The target was the bacterial UPF0301 protein LuPra_04630.

Target sequence: MRAQRESSSLAPTLLLSMPQMLDENFERTVVLLCDHSAEGAFGLILNRPTTTAAAEAVAFDPPIEVHQGPLLWTGGPVEPQRGWILLGQPVDEDAQTQIAPDLYISTSIELLRKVIQETPVRTRVLTGYAGWGPGQLDQELAASAWLTVDVDPVLIFDTPADEMWDQALRRLGTGPGSLQVGQGVH

Starting minibinder sequence: MIRADLRVAERRPAADGWEVAEVVYRLGDEEPASLKYISPGRADDDEAVLADVRAIFARVDRFLDRIEGR

This is the structural model for those sequences.
Amino acid sequence: MRAQRESSSLAPTLLLSMPQMLDENFERTVVLLCDHSAEGAFGLILNRPTTTAAAEAVAFDPPIEVHQGPLLWTGGPVEPQRGWILLGQPVDEDAQTQIAPDLYISTSIELLRKVIQETPVRTRVLTGYAGWGPGQLDQELAASAWLTVDVDPVLIFDTPADEMWDQALRRLGTGPGSLQVGQGVH
Amino acid sequence: MIRADLRVAERRPAADGWEVAEVVYRLGDEEPASLKYISPGRADDDEAVLADVRAIFARVDRFLDRIEGR
Repeated sequence: MRAQRESSSLAPTLLLSMPQMLDENFERTVVLLCDHSAEGAFGLILNRPTTTAAAEAVAFDPPIEVHQGPLLWTGGPVEPQRGWILLGQPVDEDAQTQIAPDLYISTSIELLRKVIQETPVRTRVLTGYAGWGPGQLDQELAASAWLTVDVDPVLIFDTPADEMWDQALRRLGTGPGSLQVGQGVH
Repeated sequence: MIRADLRVAERRPAADGWEVAEVVYRLGDEEPASLKYISPGRADDDEAVLADVRAIFARVDRFLDRIEGR
């Protein structure tokens, strides 16, 4: 069944944008696909850092100093005020949800405060997200607008943003054509 | 949470059948925002684009319910 109505979700996975994706928001992007079904999908761009400190994005009570801590990353153009925290390890037992091996997500303001103050390794603070309507991601995959790569915390957290797309592509071999069309996309 | 006024502000073609639609939305308040909805030409009319955008918001809301324990 090509409709994928009953098929399992592709999420979580990494999506790599291909030349057919000409929007500047997605040129040479790596996207963490967080949710996917017949009714739609959404994900977080992983390789678009900003120069804005995460501490400046939220008014904390009690206040914290805003001159330190991690920078924000842009997760996508939709709801640019909506915050996300990605973690490569748990930081607080009750404040994050595991979504893949060695990958956790949270929207907790209290966890954000802890992340800003303690700066744990393998942490990414993002705002906004990318979304796909019903069937749209599946159609884009069929048109080779994206390639898929397994979630890998080294790619996500330990790879410079300007190298991430190239390093993700290397996991699949030389260029998009070498992926063998029948192996990476369902 | 998505009791929003939505409208398509602009559509423009992109390469090889891709289309970009700019959608203006307002979530429960008077502070409008915009997004770019990009598709390989599946959005035939404004209603289809807006339905897709609402579906995206619904997916995110369900995901948030799950990870926030609601």

Every structure and binding outcome here was predicted by computer, and none was measured in an experiment.

## Candidate 1: Y25F/R59E

The first candidate carried Y25F/R59E, and predicted affinity stayed about the same. On the binder's second strand, phenylalanine lacked the hydroxyl for Y25's hydrogen bond to the backbone of target E79. In the binder's helix, R59 had formed a salt bridge with target D35. Glutamate put a like charge there, yet still packed against that residue and hydrogen-bonded to target S37, suggesting that the bridge was dispensable. The starting design remained the baseline, the design to beat.

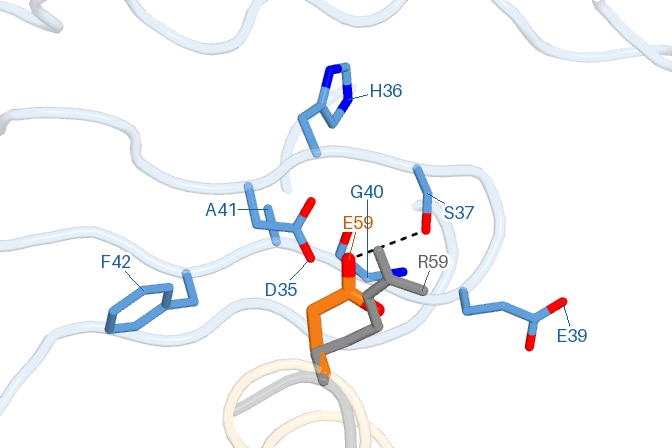
R59E beside target D35, S37 and G40, with the old side chain gray, the new one orange and target residues blue. These views use one predicted model apiece and draw its polar contacts as dashes; a bond that most other predictions lack is treated as absent in the text.

## Candidate 2: A15I/D52L/I56G

The predicted effect of A15I/D52L/I56G was negative. Position 15, on the first strand, touched target L22 either way. In the helix, L52 kept target P134 but lost G133, while glycine at 56 gave up the isoleucine's packing against target G131, W132 and G133. Target glycines leave their backbone open for a side chain to lie on, so uncovering this stretch was a plausible cost, although the three edits were not separated.

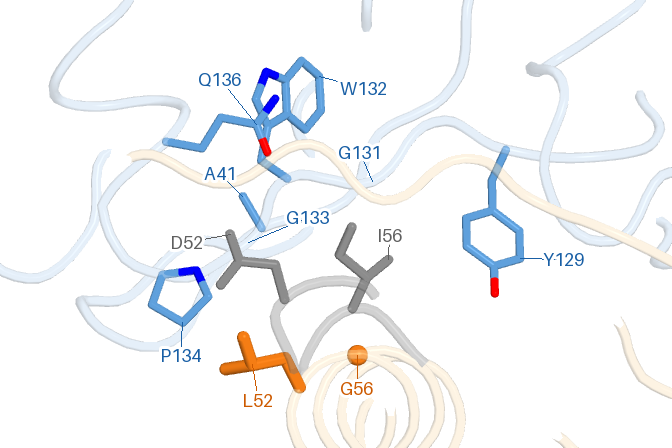
I56G and D52L with target G131, W132, G133 and P134.

## Candidate 3: W18H/I56E

W18H/I56E was predicted to diminish binding. On the second strand, the smaller histidine lost the tryptophan's contact with target E140. Glutamate at 56 only grazed the surface that isoleucine had covered, perhaps because a carboxylate is costly to take out of water. The binder also shifted, and its R59 lost the salt bridge to target D35.

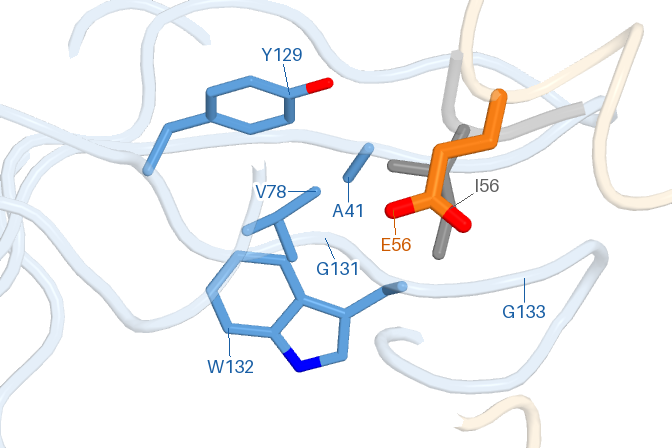
I56E near target V78, G131 and W132.

## Candidate 4: F63G/I67L

With F63G/I67L, both late in the helix, predicted affinity decreased sharply. F63 had nestled among target C34, F42, W84 and I105, and I67 had rested against target T97 and I105. The edited binder could not be placed reliably, so its contacts were unknown. Glycine both removes the ring and tends to destabilize a helix, making it a likelier cause than the conservative leucine.

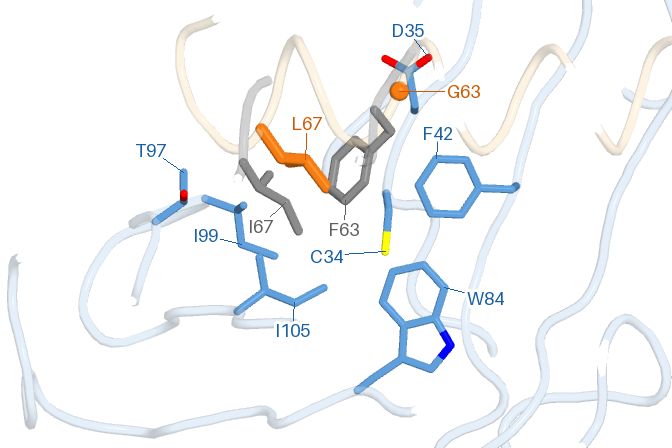
F63G and I67L with target C34, F42, W84, T97 and I105.

## Candidate 5: D16N/Y37G

D16N/Y37G was superior by the score and became the baseline. In a binder loop, D16 had made no lasting contact, whereas the neutral asparagine settled against target L22. Removing a negative charge may have helped beside the target's acidic D23 and E24. On the third strand, glycine gave up Y37's contact with target Q136. Both edits were carried forward, though neither had been shown to help alone.

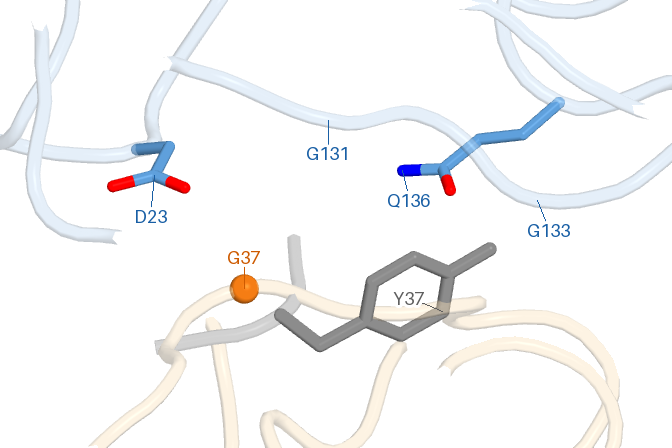
Y37G near target D23, G133 and Q136.

## Candidate 6: L35V/I56Q

Next came L35V/I56Q, whose predicted effect was strongly negative. V35, on the third strand, picked up a contact with target V78. Q56 hydrogen-bonded to the backbone of target A41 and touched Y129 and G131, but no longer covered W132 and G133. The binder moved, and its D52 and A55 came away from target G133 and P134. The new hydrogen bond apparently could not replace that packing.

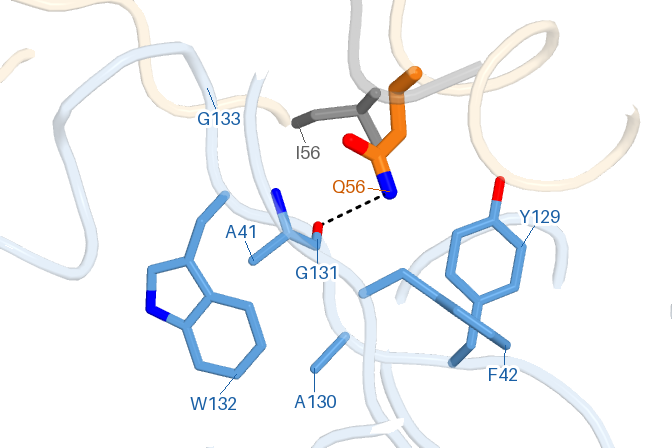
I56Q among target A41, Y129, G131 and W132.

## Candidate 7: I38V/R62K

I38V/R62K left predicted binding essentially unchanged, and the baseline stood. Valine on the third strand gained a contact with target D23, while neither arginine nor lysine at helix position 62 engaged the target steadily. Both edits preserved the chemistry of residues that had little contact in the baseline, which probably explained the flat result.

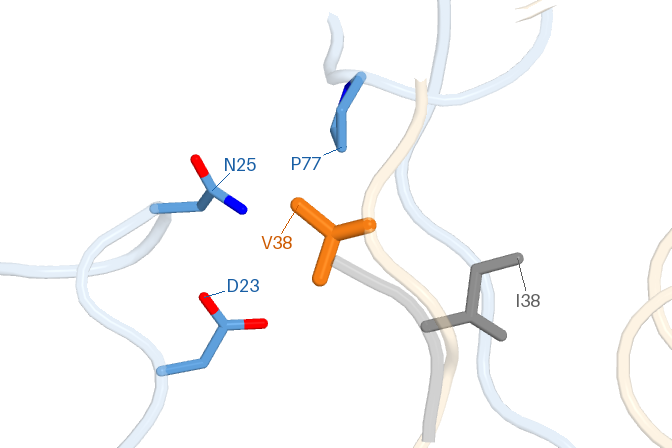
I38V near target D23, N25 and P77, with the old binder laid onto the new pose.

## Candidate 8: L27E/A48E

Predicted affinity decreased with L27E/A48E. L27, on the second strand, had leaned on target Q81, and glutamate lost that contact. Helix position 48 had no steady partner before or after. The binder shifted, losing the salt bridge from its R3 to target E79 and the contact from its I56 to target G133. Extra negative charge may have been unwelcome against this acidic site.

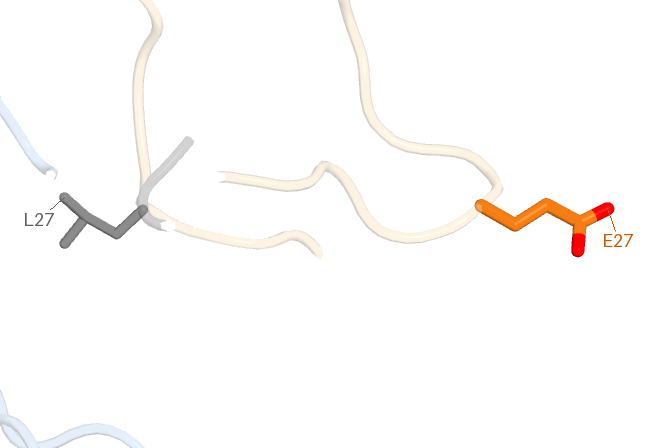
L27E, with the old binder laid onto the new pose and no target residue close enough to draw.

## Candidate 9: I56E/F57I

The helix pair I56E/F57I was far inferior by the score. In the baseline, I56 had covered target G131 through G133, and F57 had lain against target E79. No dependable arrangement of the complex emerged, so new contacts could not explain the drop. Placing a charge at 56 while removing the neighboring ring could have disrupted how the helix sat.

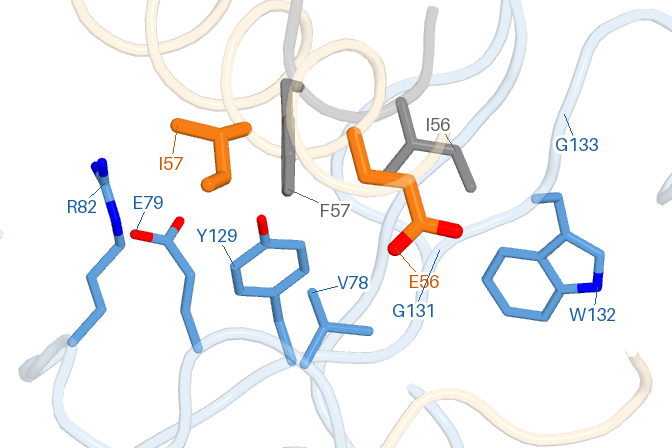
I56E and F57I with target E79, G131, W132 and G133.

## Candidate 10: S39A/I56R/E68N

S39A/I56R/E68N was predicted to diminish binding greatly. Loop position 39 lost a backbone hydrogen bond to target Q136, and position 68, at the helix's end, lost its hydrogen bond to target T107. R56 found hydrogen bonds to target Q136 and the G131 backbone, yet binder D52 and A55 again lost their packing. As with glutamine, a long polar side chain seemed a poor substitute for isoleucine, though the other edits may have contributed.

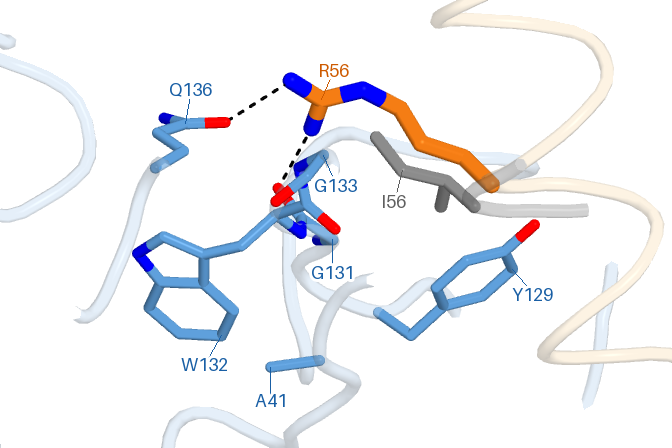
I56R beside target G131, W132 and Q136.

## Candidate 11: R3Y/L35N

For R3Y/L35N, predicted affinity decreased steeply. Near the binder's N-terminus, R3 had formed a salt bridge with target E79, despite lying close to the positive target R82. Tyrosine held no steady contact. N35 gained packing with target V78 and a hydrogen bond to the E79 backbone, while binder L64 lost target R82. Either the missing bridge or asparagine's poor fit to a strand could have been responsible.

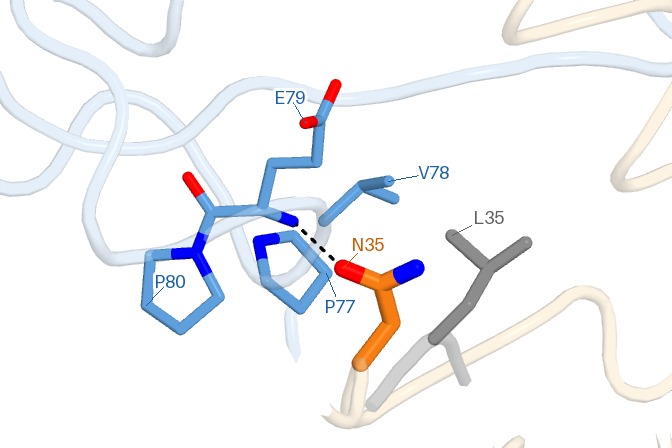
L35N alongside target P77, V78 and E79.

## Candidate 12: G37Y/R59T

G37Y/R59T had a positive predicted effect, and both edits entered the baseline. The restored Y37 packed against target Q136 and hydrogen-bonded to it, and binder I38 added a backbone hydrogen bond to the same residue. T59 gave up arginine's salt bridges to target D35 and E39 and its hydrogen bond to S37, resting against D35 and A41 instead. The credit could not be divided, but position 59 again appeared not to need a positive charge.

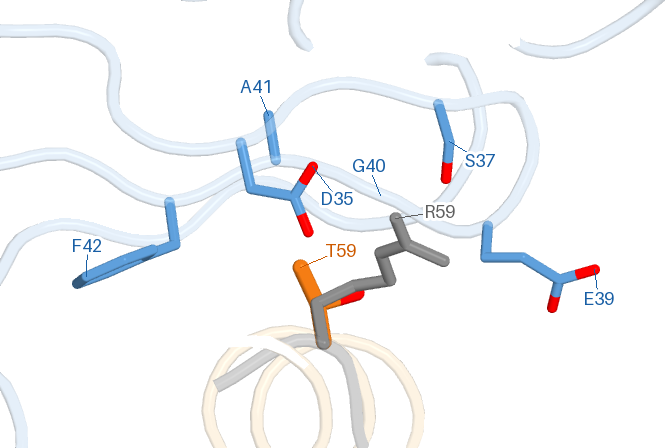
R59T with target D35, S37, E39 and A41.

## Candidate 13: W18Y/P32H/T59L

W18Y/P32H/T59L was predicted to boost binding substantially and became the baseline. Y18 kept the contact with target E140, added a hydrogen bond to it, and reached target L22 and D23. On the third strand, H32 touched target Q81, where proline had found no steady partner. L59 extended threonine's contacts to target G40 and F42, as would suit a longer nonpolar side chain approaching an aromatic ring.

Binder A15 and N16 also gained hydrogen bonds to the target loop at D23 and L22, although the side chain of binder Y37 left target Q136. With changes across so much of the interface, no single edit could claim the gain.

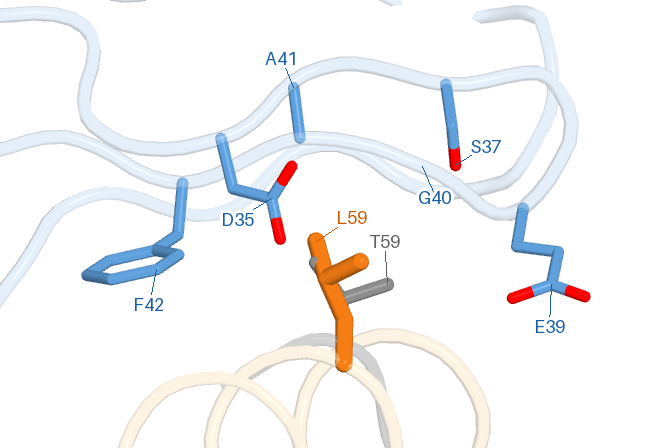
T59L against target D35, G40, A41 and F42.

## Candidate 14: N16D/S39F/V60P

The predicted effect of N16D/S39F/V60P was severely negative. D16 lost hold of target L22, and F39 could not make serine's hydrogen bonds to target Q136 and E140. P60 still touched target F42, W84 and Y129, as valine had, but proline lacks the amide hydrogen that a helix relies on. A distorted helix might explain why the binder shifted and its Y18 parted from target E140.

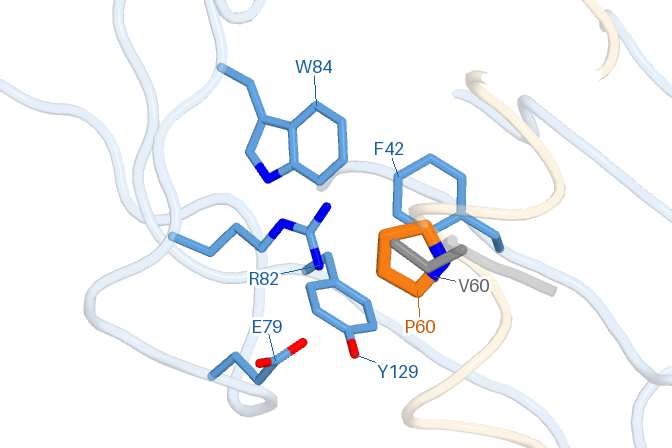
V60P among target F42, R82, W84 and Y129.

## Candidate 15: A14K/Y37S

A14K/Y37S was about level with the baseline by the score and was not kept. On the first strand, lysine reached target D23 and E24, where alanine had only brushed D23. S37 gave up the ring's packing against target D23, N25, F26 and P77, but hydrogen-bonded to D23 and kept the backbone bond to target Q136. Either the ring mattered little or the new contacts made up for it.

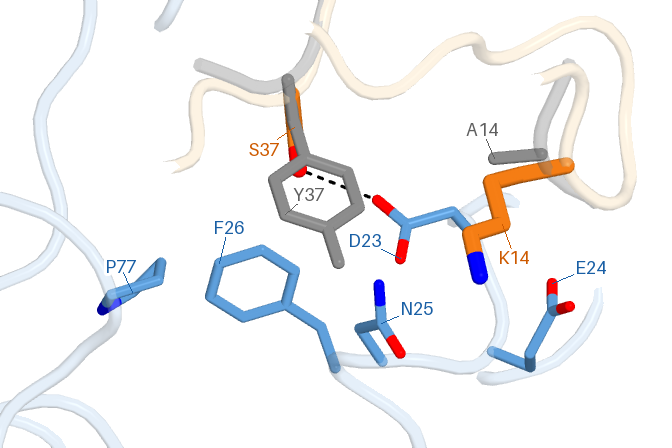
Y37S and A14K with target D23, E24, N25, F26 and P77.

## Candidate 16: R3H/F63L

Predicted affinity hardly moved with R3H/F63L, so the baseline held. H3 replaced the salt bridge to target E79 with a hydrogen bond and avoided the like-charge pairing with target R82. L63 kept target F42 and W84 but no longer reached C34 and I105. Set beside the earlier glycine, this suggested that position 63 needed hydrophobic bulk more than an aromatic ring.

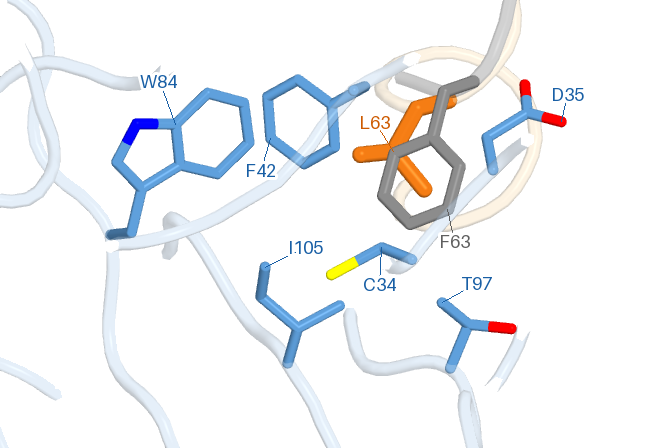
F63L among target C34, F42, W84 and I105.

## Candidate 17: N16D/Y37W

N16D/Y37W had a roughly neutral predicted effect and was not carried forward. D16 hydrogen-bonded to the backbone of target L22 and D23, while W37 preserved the tyrosine's contacts and added a hydrogen bond to D23. Aspartate could therefore be accommodated at 16, which argued against reading the earlier outcomes at that position as simple effects of charge.

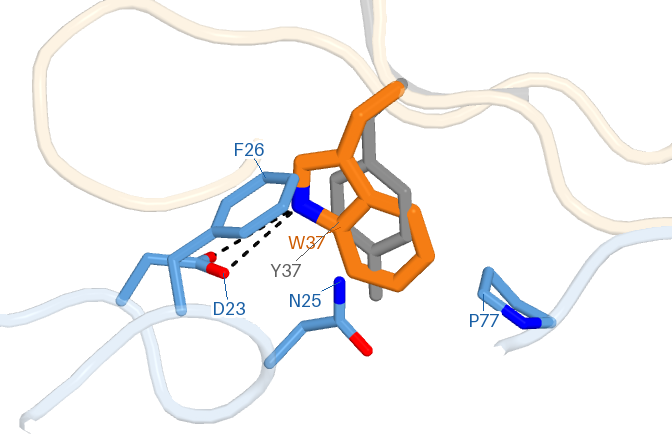
Y37W beside target D23, N25, F26 and P77.

## Candidate 18: S34Y/Y37K/P40Y

S34Y/Y37K/P40Y was predicted to diminish binding drastically. On the third strand, Y34 still touched target V78 but lost serine's hydrogen bond to the E79 backbone. K37 retained only target D23, losing even the backbone bond to Q136 that serine and tryptophan had kept. Loop position 40 had no steady contact either way. Binder A15, N16 and Y18 also lost hydrogen bonds, so the disturbance seemed to spread across the sheet.

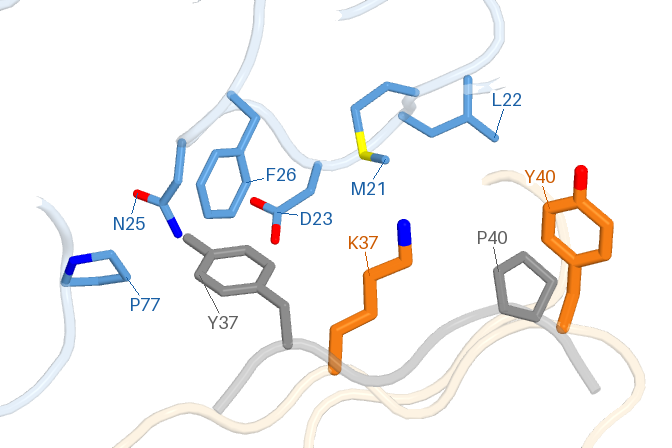
Y37K and P40Y near target L22, D23, N25, F26 and P77.

## The best design and its lessons

The best design overall was candidate 13, far superior to the start by the score and with a confidently modelled interface. Its net edits were D16N/W18Y/P32H/R59L.

Final sequence: MIRADLRVAERRPAANGYEVAEVVYRLGDEEHASLKYISPGRADDDEAVLADVRAIFALVDRFLDRIEGR

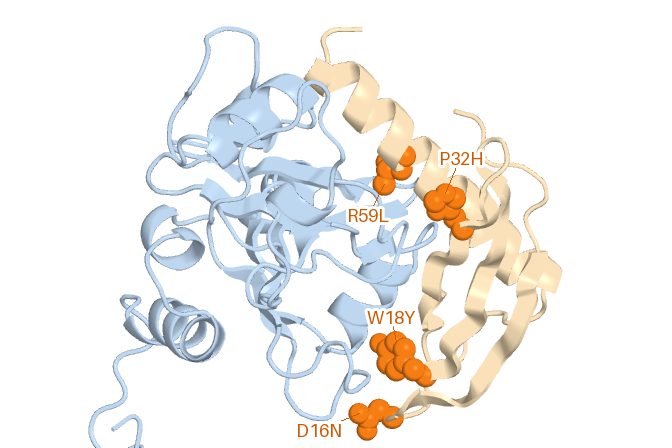
The whole final complex, with the target pale blue, the binder pale orange and the side chains that differ from the start as orange spheres.

So what did this target want from a binder? Because edits always came in groups, the answers were inferences. The predictions favored a helix with a nonpolar face: I56 on target G131 through G133, L59 reaching target F42, and V60, F63, L64 and I67 covering the patch around target F42, W84 and I105. Leucine was tolerated at 63, and at 59 packing appeared more useful than a salt bridge.

On the sheet and loops, the predictions favored a mix of packing and hydrogen bonds: Y18 spanning target L22 and E140, N16 at target L22, H32 at target Q81, and small hydrogen-bonding serines at 34 and 39. Arginine or histidine at 3 served as a partner for target E79. Position 37 accepted tyrosine, tryptophan or serine, each keeping the backbone bond to target Q136.

The predictions most consistently disfavored replacing I56 with glycine or a polar or charged residue. They also went against candidates with glycine or proline in the helix's binding face, bulky rings in place of those serines, or added glutamates at 27 and 48. They favored new hydrogen bonds chiefly when the helix's nonpolar packing stayed intact.